# Reading a nanobody interface on YjhB, one variant at a time

The target is ADP-ribose pyrophosphatase YjhB, a NUDIX-family protein from Rhizobiaceae.

Target sequence: MTASPPPALASSAIVVRNGRYLLVRRSKPPSADMFAFPGGRAEPGETPAETAVRELFEETGITGSVPVLFATYDLPVDTADGAGGRHFFLSVFRVEADIDAEAVAGDDAASLGWYTAAEIADLPAPPSVRDCIARLEAMRE

Starting nanobody sequence: DVQLVESGGGLVQPGGSLRLSCAASESISSIYVLAWYRQGPGEQRELVAVIFLGGKTKYADSVKGRFTISRDNAKNMVYLLMSNLRPEDTAVYYCNRGASAPWGQGTQVTVSS

Predicted structure:
Amino acid sequence: MTASPPPALASSAIVVRNGRYLLVRRSKPPSADMFAFPGGRAEPGETPAETAVRELFEETGITGSVPVLFATYDLPVDTADGAGGRHFFLSVFRVEADIDAEAVAGDDAASLGWYTAAEIADLPAPPSVRDCIARLEAMRE
Amino acid sequence: DVQLVESGGGLVQPGGSLRLSCAASESISSIYVLAWYRQGPGEQRELVAVIFLGGKTKYADSVKGRFTISRDNAKNMVYLLMSNLRPEDTAVYYCNRGASAPWGQGTQVTVSS
């Protein structure tokens, strides 16, 4: 093969409740114990927004609505986001969910939780997650 | 706010078929997740089938191969085609945009000889 493959498309969903961000803890190597927004690879024919809402449901049971694109990241194969050596283009959406929604970890996540920005600072999290949190916290002022 | 009203339930013999319908009060073309749930006597409500805006579907293991969820955005309808029904499929069936939305009255399906 003489040409690099195009990046795989992935999306994730930011859900905020009472100043806390929904994160999932990854259960599989090499990213085991990394905390990230719910998300994953696009299915054939999905838009980035559809991917974000579907992955949110699959990983947490939360039905999201009104996905709004917040940020994009080009994640080369050696990225700290733990992409397993695959080039990804990540679209991150802010997604609304019912304030009373219960989140239940799916098969791919070791656990999930609601974390403040301060708590996330002490967690192993990808640079894209840290960037999104920093930007969102700056908007709250 | 979108209201979802279920219909199409009834009494059916084992091995029979039914099609449940869910009518939405407003357009569903921008609703990313639509699902059927059921609750049997004395049981917790459980997810049966889900359809995403892009058309992907997922099913509970207990109904795979027998039930088919579909959506018709033009008619604002969600359907559940149930085939090869068993007594354990007896339940009230609910259509919903996910667990967080208010539940309707549901539609009773009873599978009995």
């Amino acid at each position: 093969m003489t040409a690099s493959p195009p990046p795989a498309l992935a999306s994730s969903a930011i859900v905020v409740r009472n100043g806390r961000y929904l994160l999932v803890r990854r259960s599989k190597p090499p990213s085991a114990d990394m905390f990230a927004f719910p998300g994953g690879r696009a299915e054939p024919g999905e838009t980035p927004a559809e991917t974000a809402v579907r992955e949110l449901f699959e990983e947490t049971g939360i039905t999201g609505s009104v996905p709004v694109l917040f940020a994009t990241y080009d994640l080369p194969v050696d990225t700290a986001d733990g992409a397993g050596g695959r080039h990804f283009f990540l679209s991150v959406f802010r997604v609304e969910a019912d304030i009373d929604a219960e989140a239940v970890a799916g098969d791919d996540a070791a656990s999930l939780g609601w974390y403040t920005a301060a708590e996330i600072a002490d967690l192993p999290a990808p640079p894209s997650v840290r960037d999104c949190i920093a930007r969102l916290e700056a908007m709250r002022e | 706010d979108v209201q979802l009203v279920e219909s199409g339930g009834g009494l059916v013999q084992p091995g029979g078929s039914l099609r449940l319908s869910c009518a939405a009060s407003e357009s569903i073309s921008s609703i990313y997740v639509l699902a059927w749930y059921r609750q049997g006597p004395g049981e917790q409500r459980e997810l049966v089938a889900v359809i995403f805006l892009g058309g992907k579907t997922k099913y509970a293991d207990s109904v795979k191969g027998r039930f088919t969820i579909s959506r018709d955005n033009a008619k604002n309808m969600v359907y559940l085609l149930m085939s090869n029904l068993r007594p354990e499929d007896t339940a009230v069936y609910y259509c919903n945009r996910g667990a967080s939305a208010p539940w309707g009255q549901g539609t009773q399906v009873t599978v009995s000889s």

Every structure and every outcome below was computed from a modelled interface, not measured at the bench. Residues are numbered sequentially along each chain as shown.

## 1. F52→G and R97→G

This variant replaced F52, in the binder's CDR2, and R97, in its CDR3, with glycine. The modelled interface deteriorated, and the starting design remained the parent. In that parent, F52 lay against the target's R54 and F57, while R97 made only slight contact with the target's T63 and S65. The variant gave no reliable pose, so its new contacts cannot be read. Glycine has no side chain to cover F57, and losing the aromatic ring probably hurt. Because both substitutions came together, the blame cannot be divided between them.

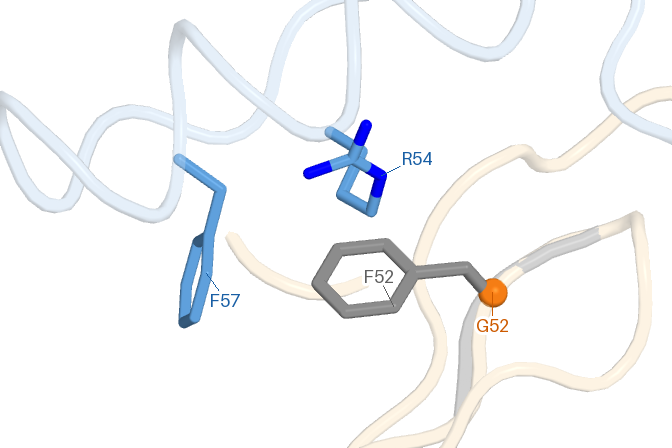
F52→G beside the target's R54 and F57, laid onto the parent's pose, with the old side chain in gray, the new one in orange and the target in blue. These views use one predicted model apiece and draw its polar contacts as dashes; the text follows the consensus of the predictions, so the two can differ.

## 2. Y32→H

Here a single substitution in CDR1 turned Y32 into histidine. The modelled interface deteriorated again, and the parent was unchanged. Y32 had rested on the target's A49, E50, V53 and P67, a mostly nonpolar surface with one acid at its edge. With H32 the model settled on no trustworthy placement. Histidine keeps an aromatic ring, but a smaller and more polar one, which may cover A49, V53 and P67 less well.

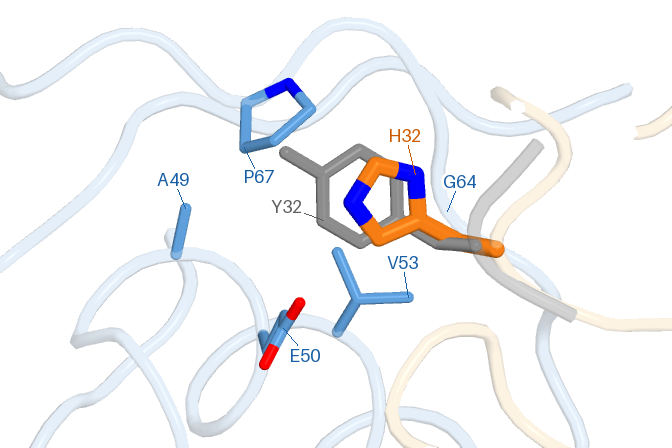
Y32→H near the target's A49, E50, V53 and P67.

## 3. S30→G, L53→K, K56→T and S100→A

Four substitutions arrived together: S30→G in CDR1, L53→K and K56→T in CDR2, and S100→A in CDR3. The modelled interface improved by a large margin, and this variant became the new parent. L53 had only grazed the target's E50; K53 lay against it and formed a salt bridge. K56 had paired with the target's E43 and E58 while sitting near the like-charged R54; T56 gave up those salt bridges and rested on R54 instead. G30 touched nothing steadily, as S30 had not, and A100 kept the slight contact with D98.

The pose also shifted. The binder's V33 gained contact with F57, while Y32 moved off A49 and K58 lost its packing against E58. An acid gaining a basic partner, and a lysine leaving the neighbourhood of R54, both fit the gain, but the set cannot show which substitution mattered most.

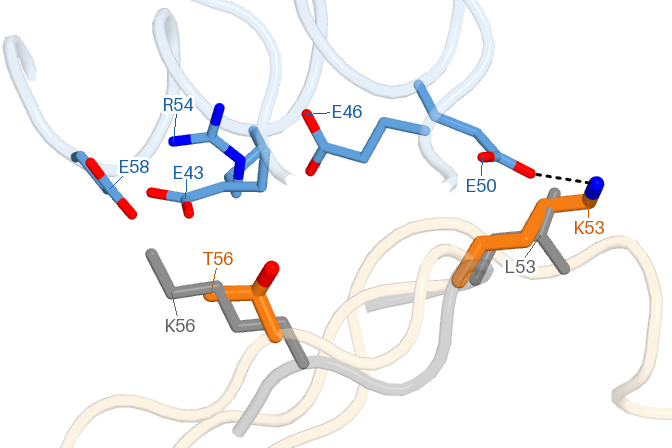
L53→K and K56→T among the target's E43, E50, R54 and E58.

## 4. Y32→I

CDR1's Y32 was substituted once more, this time by isoleucine. The modelled interface deteriorated sharply, so the parent stayed in place. In this parent Y32 covered the target's E50, V53 and P67. I32 left the model without a dependable pose. Isoleucine is greasy enough for V53 and P67, but it is smaller than tyrosine and has no ring. Taken with the histidine variant, this suggests that neither an aromatic ring nor a nonpolar side chain is sufficient here; tyrosine offers a broad ring as well as a polar hydroxyl.

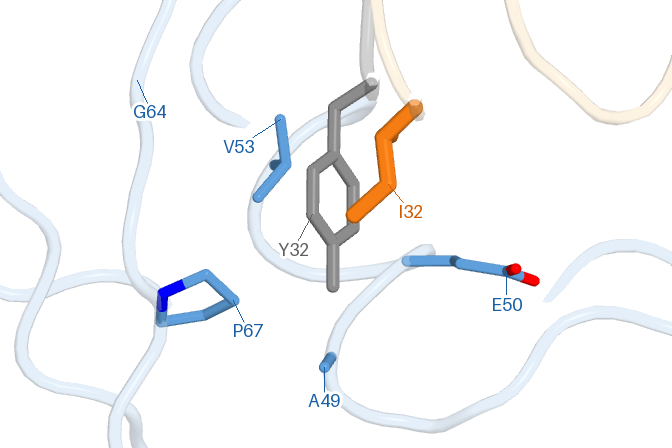
Y32→I near the target's E50, V53 and P67.

## 5. Y32→S and F52→K

This variant changed two aromatic residues, Y32 in CDR1 to serine and F52 in CDR2 to lysine. The modelled interface deteriorated greatly, and the parent was kept. Y32 had covered E50, V53 and P67 on the target, and F52 had reached R54, F57 and E58. Neither replacement could be placed with confidence. Two rings were lost at once, one for a small polar group and the other for a flexible charged chain, which probably stripped cover from the target's nonpolar surface. The pair does not reveal which loss weighed more.

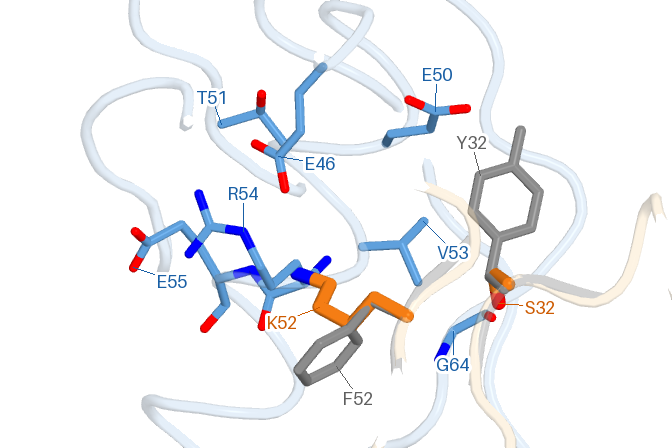
Y32→S and F52→K, laid onto the parent's pose, with the target's E50, V53 and R54 among the residues drawn.

## 6. V50→T and G54→S

Both substitutions fell in CDR2: V50→T and G54→S. A large deterioration of the modelled interface followed, and the parent did not change. V50 had sat against the target's F57, while G54 had brushed E46 and E50. No firm pose emerged for the variant. Threonine is close to valine in size but carries a hydroxyl, so it may suit the aromatic F57 less well. The added serine side chain could equally have contributed, and the two effects cannot be separated.

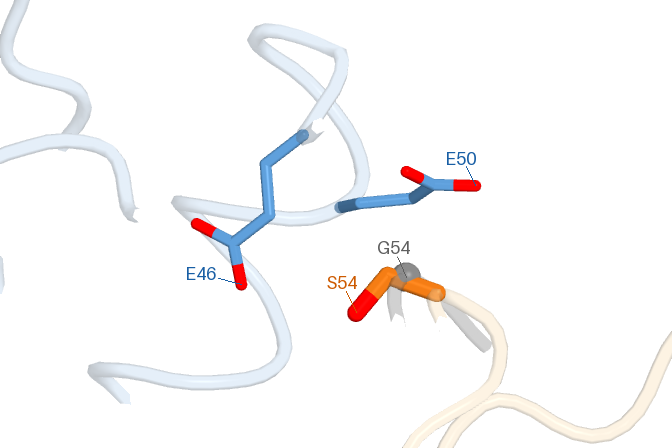
G54→S beside the target's E46 and E50.

## 7. K53→L

A single CDR2 substitution returned K53 to the leucine of the starting design. The modelled interface deteriorated, and the parent kept its lysine. K53 had lain against the target's E50 and formed a salt bridge with it; L53 retained only a glancing contact. Leucine cannot pair with an acid, so the lost charge interaction is the likely reason. Since nothing else was altered, this variant isolates the value of K53: within the model, lysine is preferred to leucine opposite E50.

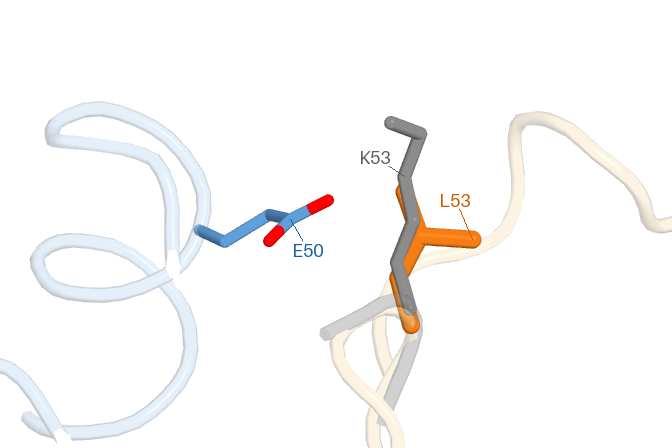
K53→L facing the target's E50.

## 8. V50→I, F52→Q, K58→E and G98→E

Three of these substitutions were in CDR2, V50→I, F52→Q and K58→E, and the fourth, G98→E, was in CDR3. The modelled interface deteriorated heavily, leaving the parent as it was. V50 had touched the target's F57, F52 had covered R54, F57 and E58, K58 had formed a salt bridge with E58, and the backbone of G98 had hydrogen-bonded to T63. None of the new residues had a reliable position. The clearest chemical conflict is at 58, where glutamate would place a negative charge near the target's own E58. Still, the loss belongs to the whole set.

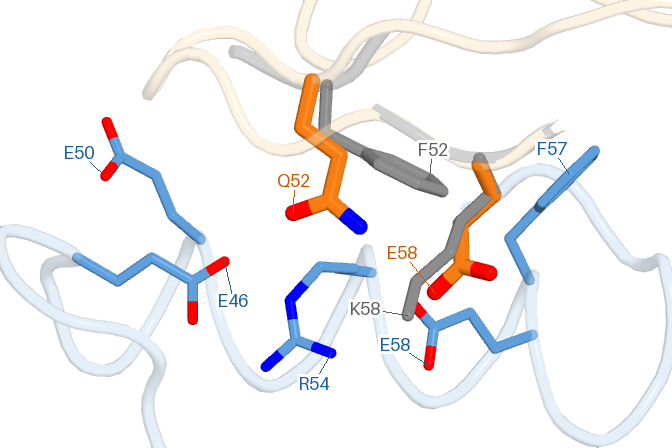
F52→Q and K58→E, laid onto the parent's pose, near the target's R54, F57 and E58.

## 9. Y32→R, T56→I, K58→R and A101→R

This variant combined Y32→R in CDR1, T56→I and K58→R in CDR2, and A101→R in CDR3. Its modelled interface was much worse than the parent's, which was retained. In the parent, Y32 covered E50, V53 and P67, T56 rested on R54, and K58 paired with E58; A101 had no steady contact with the target. The model offered no convincing pose for the variant. Arginine at 32 could attract E50, but it lacks the ring that lay over V53 and P67, a plausible source of trouble. The other three substitutions remain untested on their own.

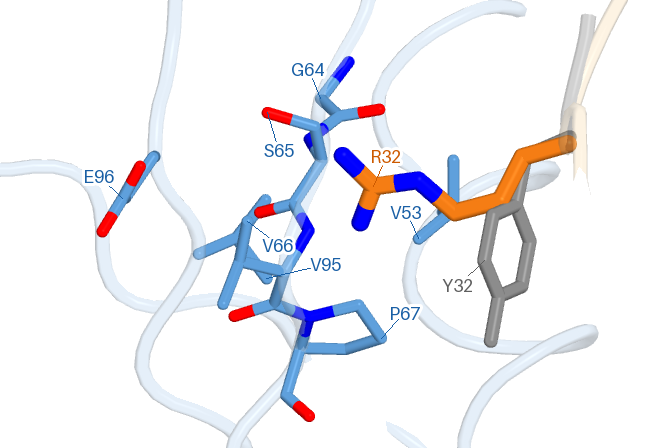
Y32→R, laid onto the parent's pose, with the target's V53 and P67 among the residues drawn.

## 10. G98→L

One CDR3 residue changed, G98 to leucine. The modelled interface deteriorated greatly, and the parent held. The backbone of G98 had hydrogen-bonded to the target's T63; with L98, no pose was reliable enough to confirm that bond. Leucine still has a backbone, so the substitution does not remove the bonding group itself. Glycine's lack of a side chain probably matters, because any larger residue needs space that may not exist there.

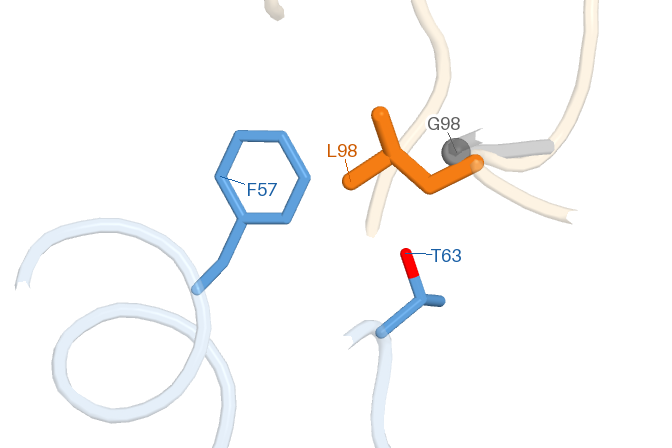
G98→L near the target's F57 and T63, laid onto the parent's pose.

## 11. K58→R and A100→T

K58→R in CDR2 was paired with A100→T in CDR3. The modelled interface improved, and the variant became the new parent. K58 had formed a salt bridge with the target's E58 alone. R58 bridged both E43 and E58 and packed against E58, despite lying close to the like-charged R54. T100 kept the faint contact with D98 and added an equally faint one with T63. Arginine's larger charged group may serve two acids better than lysine does, but part of the gain could belong to T100.

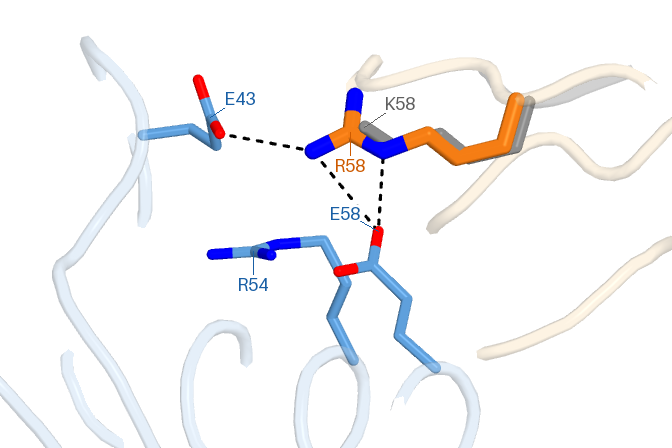
K58→R between the target's E43, R54 and E58.

## 12. A99→N

In CDR3, A99 was replaced by asparagine, with no other change. The modelled interface improved, and N99 was carried into the new parent. Neither A99 nor N99 held a steady contact with the target, so the contacts do not explain the gain. The benefit is isolated to this substitution, but its cause stays open.

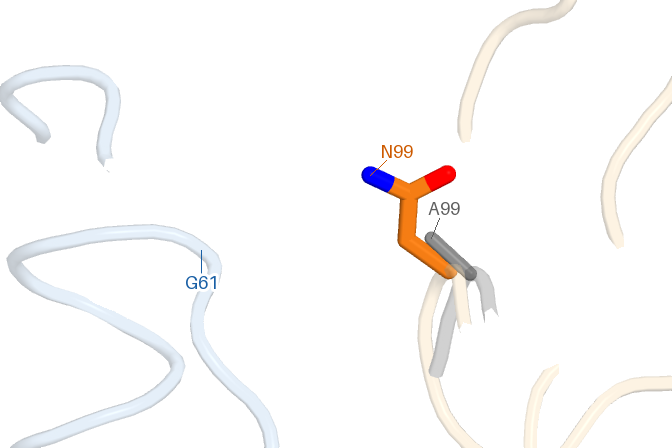
A99→N, shown with the target's G61.

## 13. K53→H and G98→Y

This variant joined K53→H in CDR2 to G98→Y in CDR3. The modelled interface deteriorated severely, and the parent survived. K53 had held its salt bridge with the target's E50, and the backbone of G98 its hydrogen bond to T63. Neither H53 nor Y98 had a settled position. Tyrosine brings a large side chain to a place where leucine alone had already done great harm, so bulk at 98 is a likely contributor. Histidine, usually less charged than lysine, may have added to the loss.

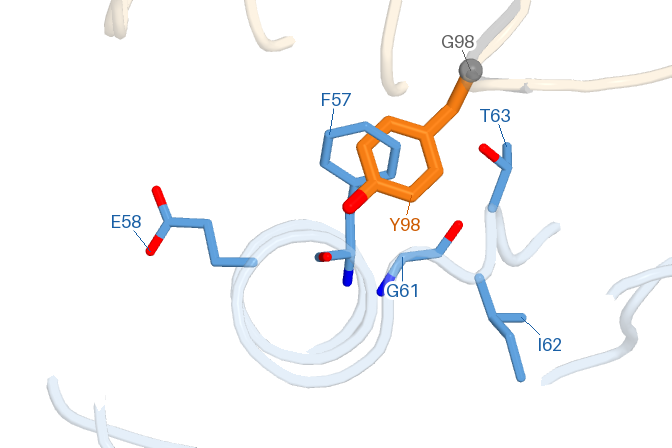
G98→Y, laid onto the parent's pose, near the target's F57, E58 and T63.

## 14. T56→S and G98→Y

Y98 appeared again in CDR3, now alongside T56→S in CDR2. The modelled interface once more deteriorated by a wide margin, and the parent was unchanged. T56 had rested on the target's R54, and the backbone of G98 had bonded to T63. The variant yielded no sound pose. Serine differs from threonine by only one methyl group, so the bulky tyrosine seems the likelier cause, though this pair cannot prove it.

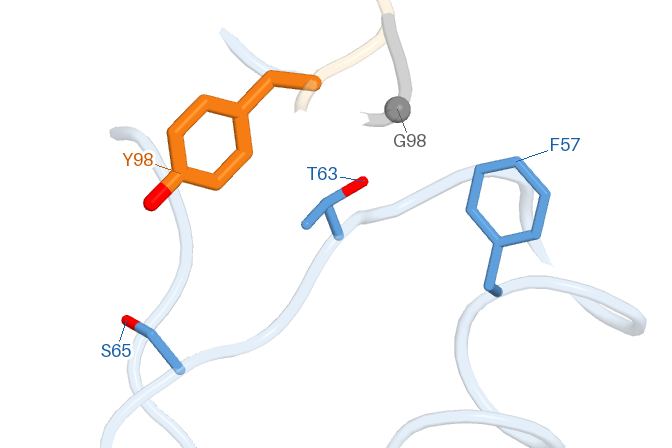
G98→Y near the target's F57, T63 and S65, laid onto the parent's pose.

## 15. V50→W

V50, in CDR2, became tryptophan, the largest natural side chain. The modelled interface deteriorated greatly, and the parent stood. W50 still lay against the target's F57, as V50 had, but the binder's R58 lost its packing against E58. Tryptophan's size may have disturbed its surroundings: keeping one aromatic contact did not make up for what changed nearby.

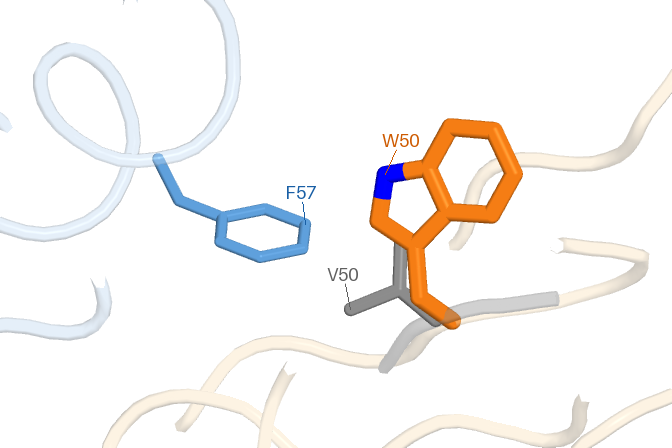
V50→W against the target's F57.

## The final design

The best design overall was the A99→N variant, which carries S30→G, L53→K, K56→T, K58→R, A99→N and S100→T relative to the start. Its modelled interface is far better than the starting design's, and its pose is predicted with confidence.

Final nanobody sequence: DVQLVESGGGLVQPGGSLRLSCAASESISGIYVLAWYRQGPGEQRELVAVIFKGGTTRYADSVKGRFTISRDNAKNMVYLLMSNLRPEDTAVYYCNRGNTAPWGQGTQVTVSS

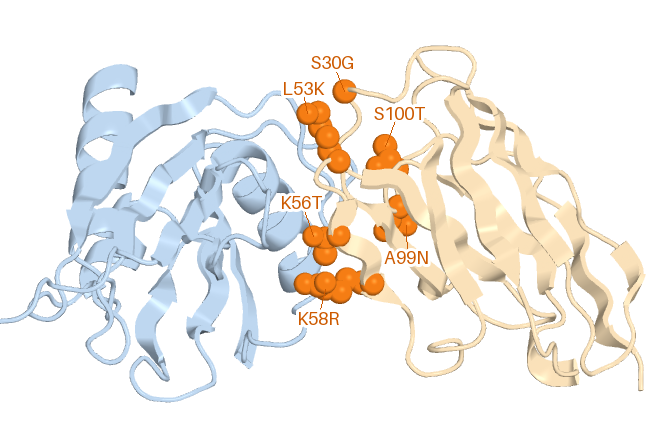
The whole final complex, with the target in pale blue, the binder in pale orange and the side chains that differ from the start as orange spheres.

## What this target wants from a binder

The predictions favor a binder that covers the target's nonpolar surface and answers its acids. At 32, they favor tyrosine over V53 and P67, beside E50; histidine and isoleucine each failed there alone in the model. At 52, phenylalanine fits R54 and F57, and every variant without it fared worse, though always with other changes present. At 50, valine suits F57. Tryptophan alone was predicted to be much worse, while threonine and isoleucine were tried only in company.

Basic side chains belong opposite the acids. Lysine at 53 pairs with E50, and its advantage over leucine was isolated. Arginine at 58 pairs with E43 and E58, with its benefit less certain because T100 came with it. Threonine at 56 sits acceptably on R54, where a lysine would face like charge, but its own contribution was never separated.

At 98, the predictions favor glycine, whose backbone bonds to T63. Leucine alone was costly, and the variants with glutamate or tyrosine also fared badly. Asparagine at 99 helped for reasons the contacts do not show. The main things to avoid are bulk at 50 and 98, loss of the rings at 32 and 52, and an acid at 58 facing the target's own acids, although that last caution rests on chemistry and one combined variant.